# Editing a minibinder against EutP

The target was the bacterial ethanolamine utilization protein EutP.

Target sequence: MKIMLVGKTGSGKTTLTQILNNQKVEYKKTQMVDYIGKIIDTPGEYLENKVYYKALNVVSIDADIIILIQSATDEENLYPPNFASMFLGKKVLGAITKIDLEENCKDAEKILENAGVEKIFPMDLKSLKGVECLKTFLR

Starting binder, 92 residues: GDDDDELYDRIADKVERLLDENGEDIEDPIASALREIVGMIAANRSNNERILRRVFNRLKRILRRYRYRKGYRRVYRKIERYMRRAEEEFRQ

This is the structural model for those sequences.
């Protein structure tokens, strides 16, 4: 089982990758993709977002599961509506990180719901709170 | 163009450094580089399909010099899968 993580720089992608790769779980590889942060950070990139989505489709071919990461502390909308549908035939999940720093996750939850993820996993990567629920679901 | 030639040279140099620096299995470091290269070329505003095809063919030629390295066949197969998917995505 290969997992592709998608998210903005500083959203916890690297930390979650390390946690998933260092745990005794039945998936072979976790990989990280940082294209979405660049697409969303600049208004001019909106006109080019179709090209970036094609690149994501190319690099996602080996992944069985996509996880979209949104930090609870980040008010920026990283993912357009129905973003998950671009990953045809793949399971797309959401992760809300940094829940220890922001008790209200409603904005991050709405962003991931509008993106069309199948299920959302709030978590604190420092304490590992919530990570076990994700690992159980990935089995 | 001149910009394309510089891009090819930078990509070749990066991949050769990764192949020289990693003595064990080459699959993961080269796969990570492939994903970065796809994103970089996709941000290019013209001829993305042509550039991707030429880059992937150049990478296959470079990798042939390392064909006895662990992970070679898996990386080579990944490049071919990326080429095929890119043809589907960028054909328009």
């Amino acid at each position: 089982m290969k997992i592709m993580l998608v998210g903005k720089t500083g959203s916890g992608k690297t930390t979650l990758t390390q946690i998933l790769n260092n745990q005794k779980v039945e998936y072979k590889k976790t990989q990280m993709v940082d294209y979405i942060g660049k697409i969303i950070d600049t208004p001019g990139e909106y006109l080019e977002n179709k090209v970036y989505y094609k690149a994501l489709n190319v690099v996602s071919i080996d992944a069985d599961i996509i996880i979209l990461i949104q930090s609870a502390t980040d008010e920026e909308n990283l993912y357009p509506p129905n973003f998950a549908s671009m990953f045809l035939g793949k399971k797309v999940l959401g992760a809300i990180t940094k829940i220890d720093l922001e008790e209200n996750c409603k904005d991050a939850e709405k962003i991931l719901e509008n993106a069309g993820v199948e299920k959302i996993f709030p978590m604190d990567l420092k304490s590992l709170k919530g990570v076990e629920c994700l690992k159980t679901f990935l089995r | 163009g001149d910009d394309d030639d510089e891009l090819y040279d930078r990509i070749a140099d990066k991949v050769e450094r990764l192949l020289d620096e990693n003595g064990e299995d080459i699959e993961d470091p080269i796969a990570s580089a492939l994903r970065e290269i796809v994103g970089m070329i996709a941000a290019n505003r013209s001829n993305n399909e042509r550039i991707l095809r030429r880059v992937f063919n150049r990478l296959k030629r470079i990798l042939r010099r390392y064909r006895y390295r662990k992970g070679y066949r898996r990386v080579y197969r990944k490049i071919e899968r990326y080429m095929r998917r890119a043809e589907e995505e960028f054909r328009q």

All structures and binding effects here were computed, and none was tested experimentally.

## Helix 2 and positions outside the interface

The first design combined E27Q, R35K and R45H. On binder helix 2, Glu27 grazed target Lys2 and Arg35 lay against target Val59, while the binder's loop residue Arg45 had no consistent partner. Once these edits were made, the binder was predicted to grip EutP more loosely than the starting design. It could not be placed reliably, so no single edit could be blamed. The start remained the template, meaning the best design so far and the one that received the next edits.

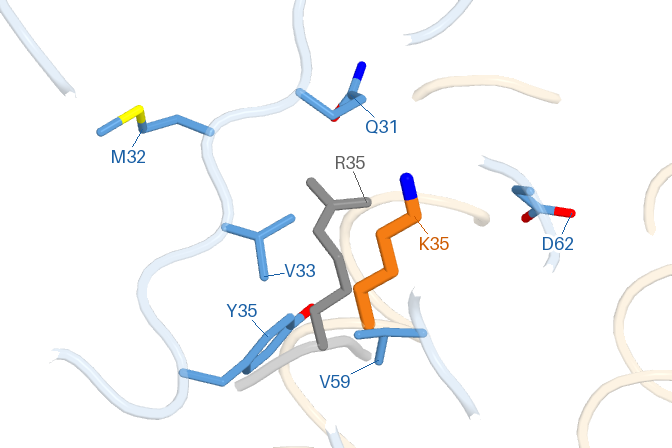
R35K near target Gln31, Met32, Val33, Tyr35, Val59 and Asp62, with the old side chain gray, the new one orange and target residues blue. Only one of the repeated predictions is pictured each time, with dashes for its possible hydrogen bonds; the text goes by what most predictions agree on, which may be fewer bonds.

Next came L7N, at a helix 1 leucine that made no lasting contact with EutP. Our model estimated that the edit boosted binding. Asn7 did not engage the target either. Elsewhere, binder Arg81 lost its salt bridge to target Asp62, and binder Glu89 stopped packing against target Lys54. These contacts did not explain the gain. L7N was carried into the template.

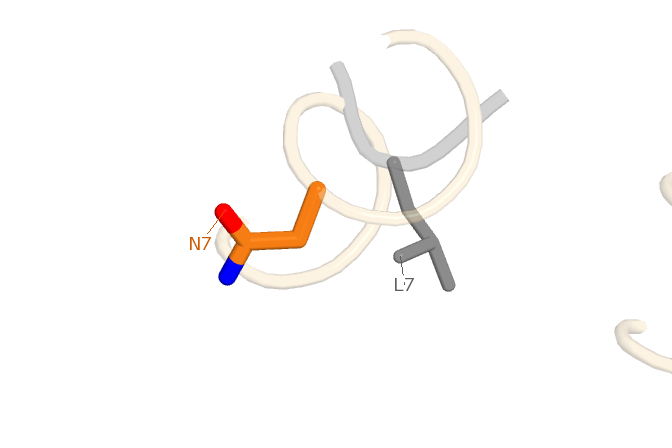
L7N, with the old binder laid onto the new pose and no target residue close enough to draw.

V38A shortened a helix 2 valine that sat against target Ala55 and Val58. With this edit, the binder was expected to bind far less avidly, and no dependable bound arrangement emerged. Alanine lacks valine's branching methyl groups, so it probably left a gap over this small hydrophobic patch.

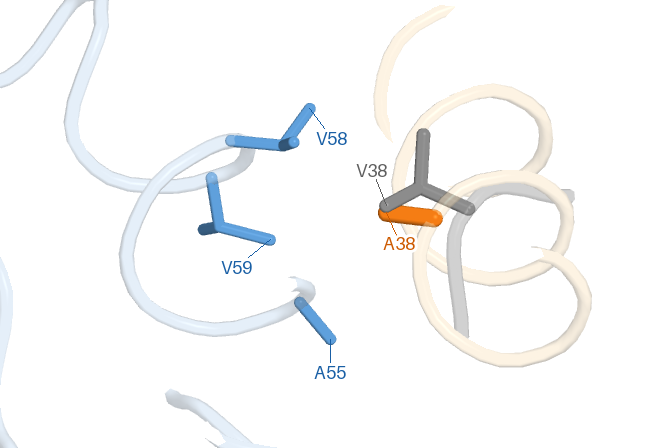
V38A beside target Ala55, Val58 and Val59.

## Helices 2 and 4 around target Val58 and Val59

D28Y, R85L and E89Q went in together. Binder Asp28, on helix 2, formed a salt bridge with target Lys2. On binder helix 4, Arg85 and Glu89 both hydrogen-bonded to target Asn57 and rested on target Val58; Glu89 also packed against that asparagine and made a backbone hydrogen bond with target Lys54. Introducing the set was predicted to lower binding sharply, and the binder's position became uncertain. Losing the aspartate's charge or the arginine's hydrogen bond may have mattered, but the effects could not be separated.

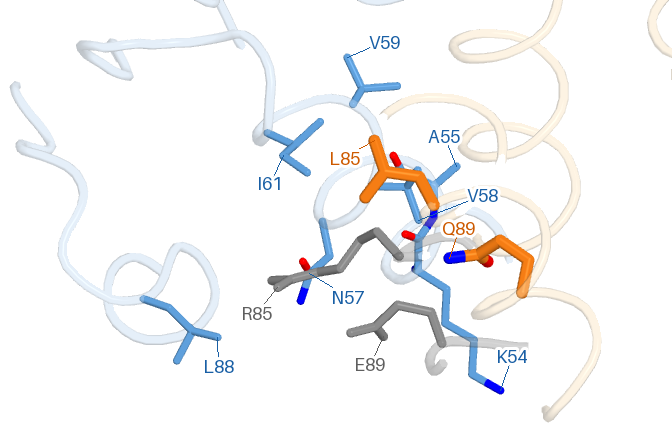
E89Q and R85L laid onto the earlier pose, near target Lys54, Asn57, Val58 and Ile61.

Another design paired D28S and R85N, at those same aspartate and arginine sites, with R35N. In this template, binder Arg35 lay across target Ile40 and Val59. When assessed, the design fell far short of the template in predicted binding. Its contacts could not be assigned with confidence. All three edits put a smaller, neutral side chain in place of a charged one, so lost reach and lost charge were both plausible causes.

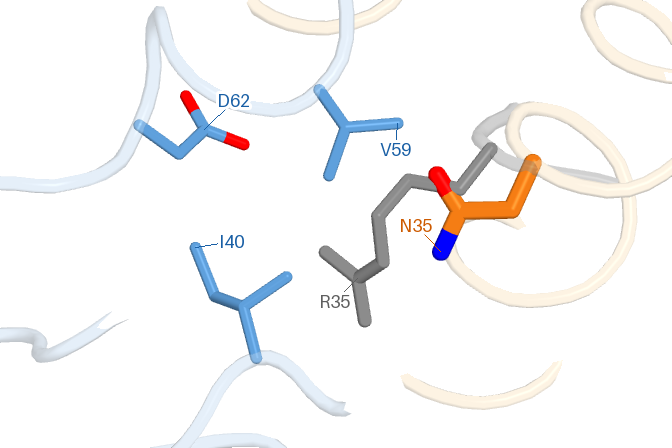
R35N near target Ile40, Val59 and Asp62.

R35I alone then replaced the arginine that covered target Ile40 and Val59. Once it was made, the modeled grip was much looser than the template's, with no trustworthy placement. Isoleucine would ordinarily suit such nonpolar neighbors, but in this template its short, branched shape may have been a poor substitute for arginine's flexible stem.

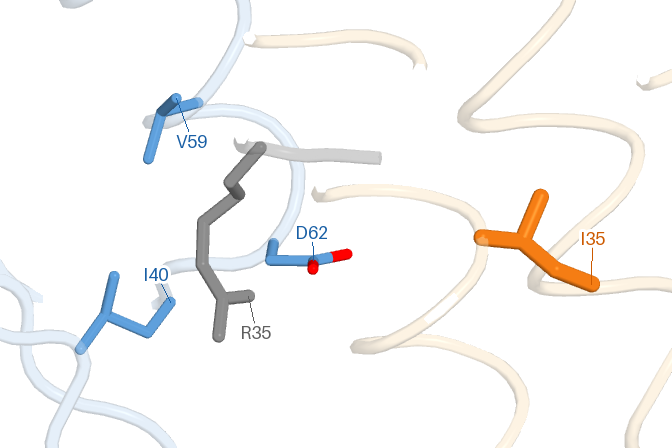
R35I laid onto the earlier pose, beside target Ile40, Val59 and Asp62.

A31Q enlarged a helix 2 alanine that only brushed target Asp62. Our model estimated that this greatly diminished binding. Gln31 made no more of that contact than alanine had, while binder Asp28 lost its salt bridge to target Lys2 and binder Ala86 came off target Val58. The added bulk may have disturbed how the helices sat without offering anything in return.

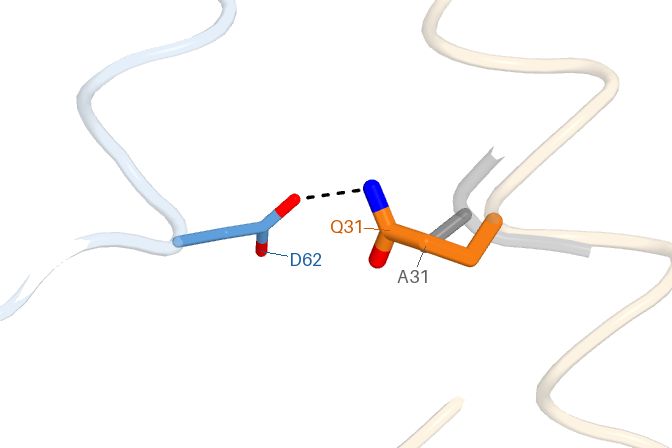
A31Q next to target Asp62.

## The patches at target Lys54 and Val59

D25E, R81K and E89R were combined next. In the binder, loop residue Asp25 had no regular target contact, Arg81 leaned on target Ile61, and Glu89 engaged target Lys54, Asn57 and Val58. With these edits, the prediction was for much less avid binding, and no clear pose was found. A positive arginine beside target Lys54 could have been repelled, though this design did not isolate that edit.

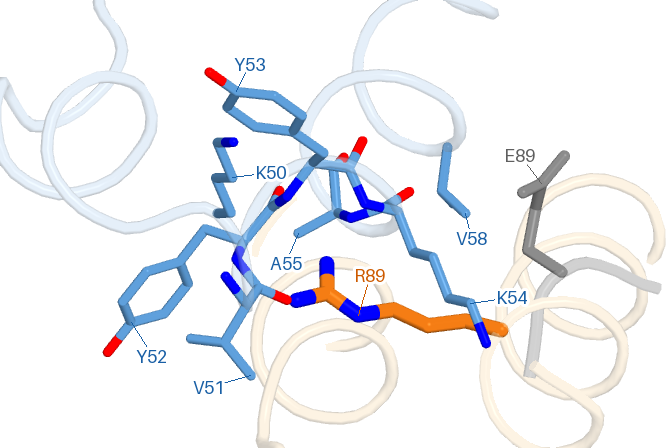
E89R laid onto the earlier pose, near target residues including Tyr53, Lys54, Ala55 and Val58.

E89N changed only that glutamate, with its hydrogen bonds to target Lys54 and Asn57. Introducing it lowered computed binding steeply and left the complex poorly defined. Asparagine can still hydrogen-bond, but it is shorter and offers little nonpolar surface, so it may have covered target Val58 badly.

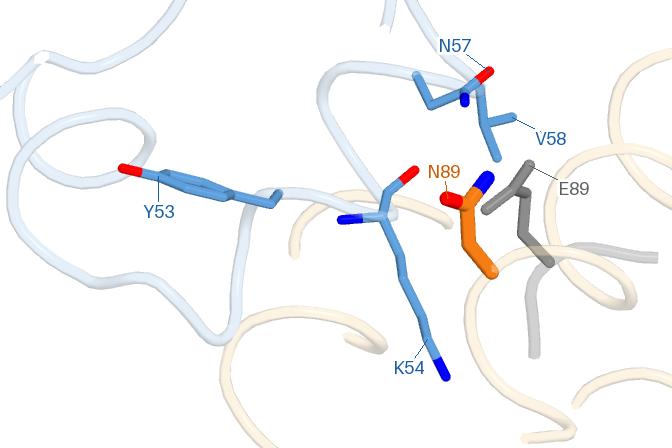
E89N laid onto the earlier pose, with target Tyr53, Lys54, Asn57 and Val58.

E89Y put an aromatic ring where the glutamate had lain against target Asn57 and Val58. On assessment, this binder was predicted to underperform the template by a wide margin. There were no reliable contacts to inspect, but a rigid ring may have been too large for the space against the target helix.

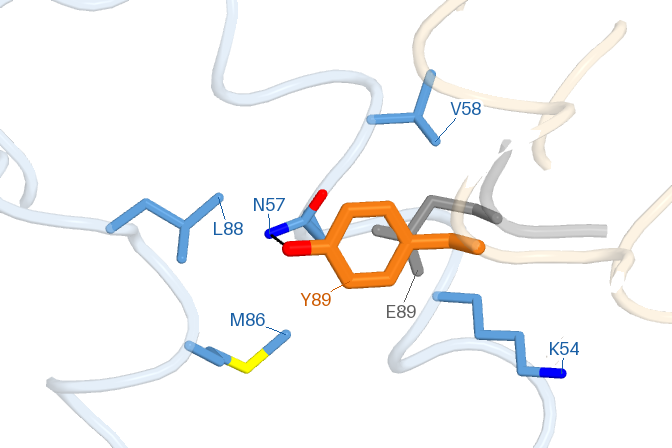
E89Y among target Lys54, Asn57, Val58, Met86 and Leu88.

E89F replaced the same glutamate, facing target Lys54, Asn57 and Val58, with a ring lacking the hydroxyl. Once this edit was in, the binder was expected to hold EutP far more loosely than the template did. Its placement was again unresolved. The similar results for both aromatics suggested that the trouble lay in the bulk of the ring.

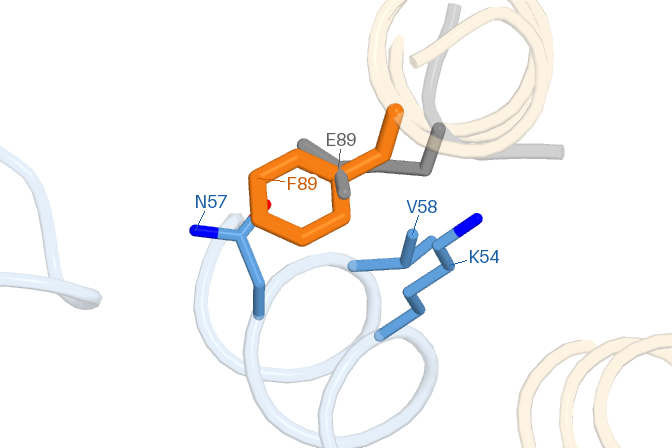
E89F facing target Lys54, Asn57 and Val58.

Back on helix 2, R35K was tried alone, swapping the arginine over target Ile40 and Val59 for another positive residue. The model estimated a large drop in binding. Lys35 kept the contact with target Val59 but not Ile40, and the salt bridge from binder Asp28 to target Lys2 disappeared. Positive charge was apparently not enough at this position, and side-chain shape probably counted for more.

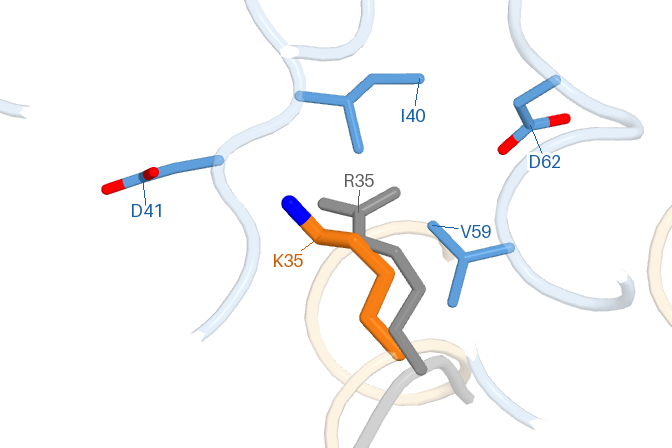
R35K with target Ile40, Asp41, Val59 and Asp62.

## Helix 4 from target Lys54 to Asp62

F90L altered the helix 4 phenylalanine that rested on target Lys54. With leucine there, the modeled binder bound far less avidly and had no well-defined position. Lysine's hydrocarbon stem can lie along an aromatic face, and the smaller, branched leucine probably could not provide the same surface.

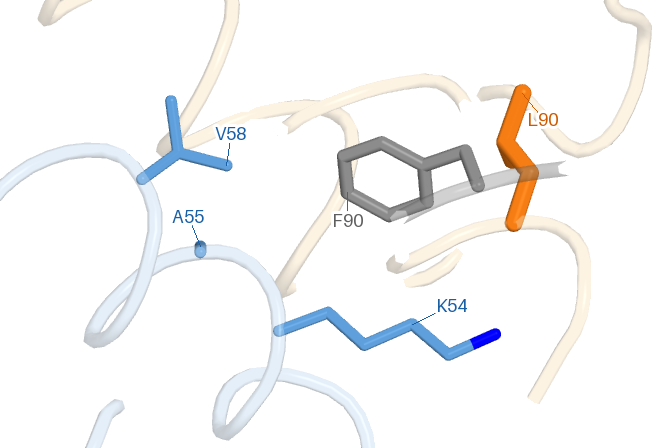
F90L laid onto the earlier pose, beside target Lys54, Ala55 and Val58.

K78M, R81K and E89V all fell on helix 4. Binder Lys78 formed a salt bridge with target Asp62 but also sat near the like charge of target Lys2. Binder Arg81 touched target Ile61, and binder Glu89 held its hydrogen bonds to target Lys54 and Asn57. Introducing the three edits was predicted to raise binding, and all joined L7N in the template.

Met78 lightly touched target Lys2 and Asp62, Lys81 stayed on target Ile61, and Val89 packed against target Lys54, Asn57 and Val58. Binder Asp28 lost its salt bridge to target Lys2, so that pairing was evidently dispensable here. Methionine may have relieved charge repulsion, and valine may have supplied a compact nonpolar fit that the earlier polar and aromatic replacements lacked. None of the three was tested alone, so the credit belonged to the set.

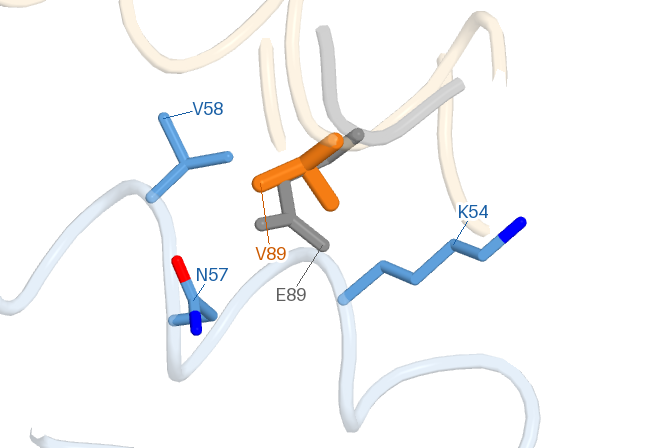
E89V against target Lys54, Asn57 and Val58.

F90Q followed, at a phenylalanine that now contacted both Lys54 and Val58 of the target. Assessed against the updated template, the design did far worse in computed binding, and its pose was uncertain. Since neither nonpolar leucine nor polar glutamine had stood in for it, the broad ring itself seemed important.

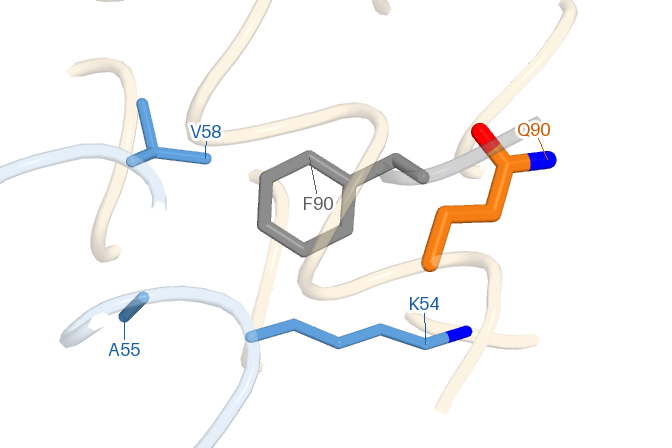
F90Q laid onto the earlier pose, near target Lys54, Ala55 and Val58.

## Helix 2 near target Ile40 and Tyr52

R35I was made on the current template, where binder Arg35 still lay over target Ile40 and Val59. Once the edit was made, the binder was predicted to grip EutP far more tightly, and it became the template. Ile35 packed against target Pro43, Tyr46 and Val59 and made a backbone hydrogen bond with that tyrosine. Binder Asp25 gained a salt bridge to target Lys38, and binder Lys81 gained packing against target Asp62. Meanwhile, binder Tyr82 left target Ile61 and binder Val89 left target Asn57.

The same edit had been strongly disfavored earlier, and the two backgrounds differed only by K78M, R81K and E89V. Those helix 4 changes plausibly let the binder settle a little differently, bringing isoleucine into a hydrophobic patch it could not use before. A rejected edit could therefore be worth revisiting after the rest of the interface had changed.

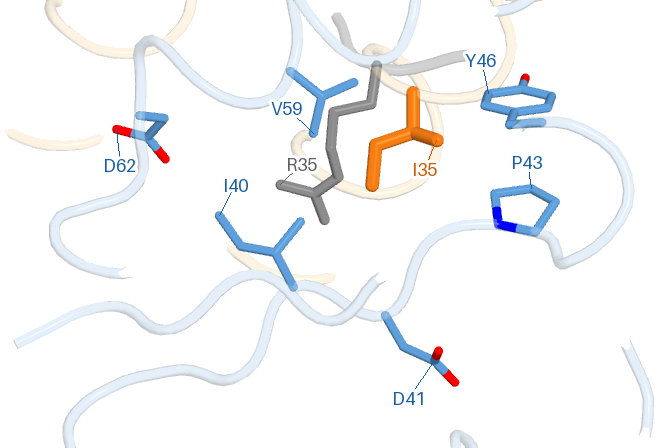
R35I among target Ile40, Asp41, Pro43, Tyr46, Val59 and Asp62.

A31Q was also repeated on the current template, where binder Ala31 had no persistent target contact. Our model estimated that it diminished binding. Gln31 reached target Ile40, but binder Asp25 lost its salt bridge to target Lys38 and binder Lys81 lost its packing against target Asp62. As before, the larger residue seemed to cost contacts elsewhere, perhaps by shifting the binder.

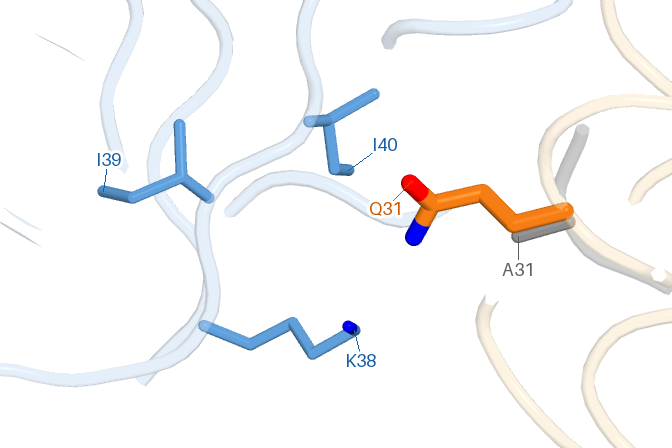
A31Q near target Lys38, Ile39 and Ile40.

A42R placed a long, charged side chain where a helix 2 alanine met target Tyr52. With this edit, the binder was expected to bind much less avidly, and it could not be docked convincingly. Alanine probably allowed a close approach to the tyrosine ring that left no room for arginine.

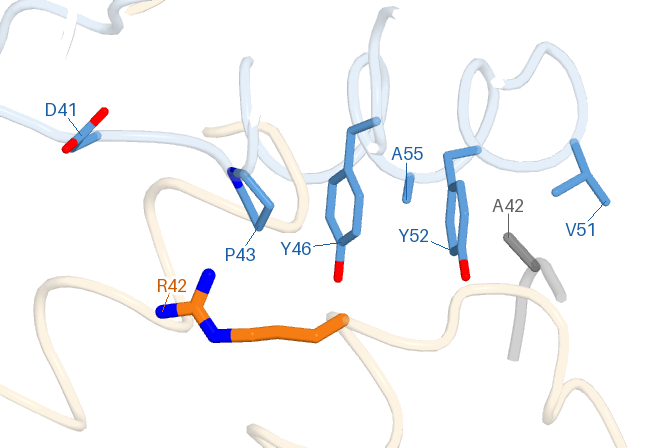
A42R laid onto the earlier pose, near target Pro43, Tyr46, Val51, Tyr52 and Ala55.

## The whole interface

The best design carried L7N, R35I, K78M, R81K and E89V. It was predicted to bind far better than the start, and its interface was modeled with confidence.

Final sequence: GDDDDENYDRIADKVERLLDENGEDIEDPIASALIEIVGMIAANRSNNERILRRVFNRLKRILRRYRYRKGYRRVYRMIEKYMRRAEEVFRQ

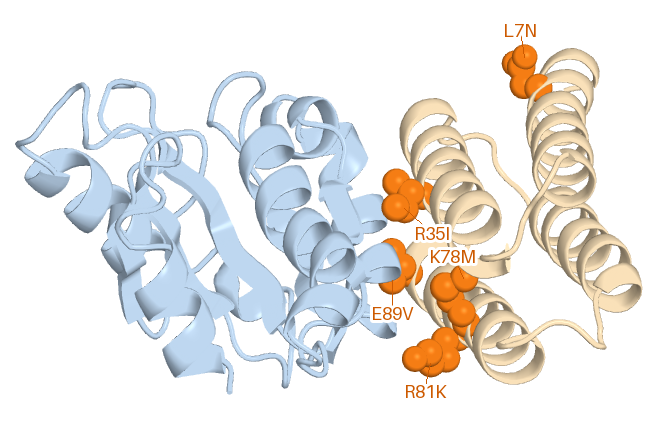
The final complex, with the target pale blue, the binder pale orange and side chains that differ from the start as orange spheres.

The predictions favored a closely fitted nonpolar center. On binder helix 2, that meant Val38 over target Ala55 and Val58, small Ala42 and Ala43 against target Tyr52, and Ile35 against target Pro43, Tyr46 and Val59, the last only alongside the helix 4 edits. On binder helix 4, it meant compact Val89 and aromatic Phe90 at target Lys54. Binder Tyr82 and Ala86, never varied, covered target Val59 and Val58 respectively, while binder Arg85 hydrogen-bonded to target Asn57.

Around that center, the favored design had complementary charges. Binder Asp25 and Asp28 paired with target Lys38, binder Glu27 with target Lys2, and binder Lys81 with target Asp62, which also met the binder's neutral Met78. Binder Asn7 was favored for reasons the contacts did not reveal.

The predictions argued against enlarging binder Ala31 or Ala42, trimming Val38, removing the ring at 90, using lysine at 35, or placing asparagine or an aromatic residue at 89.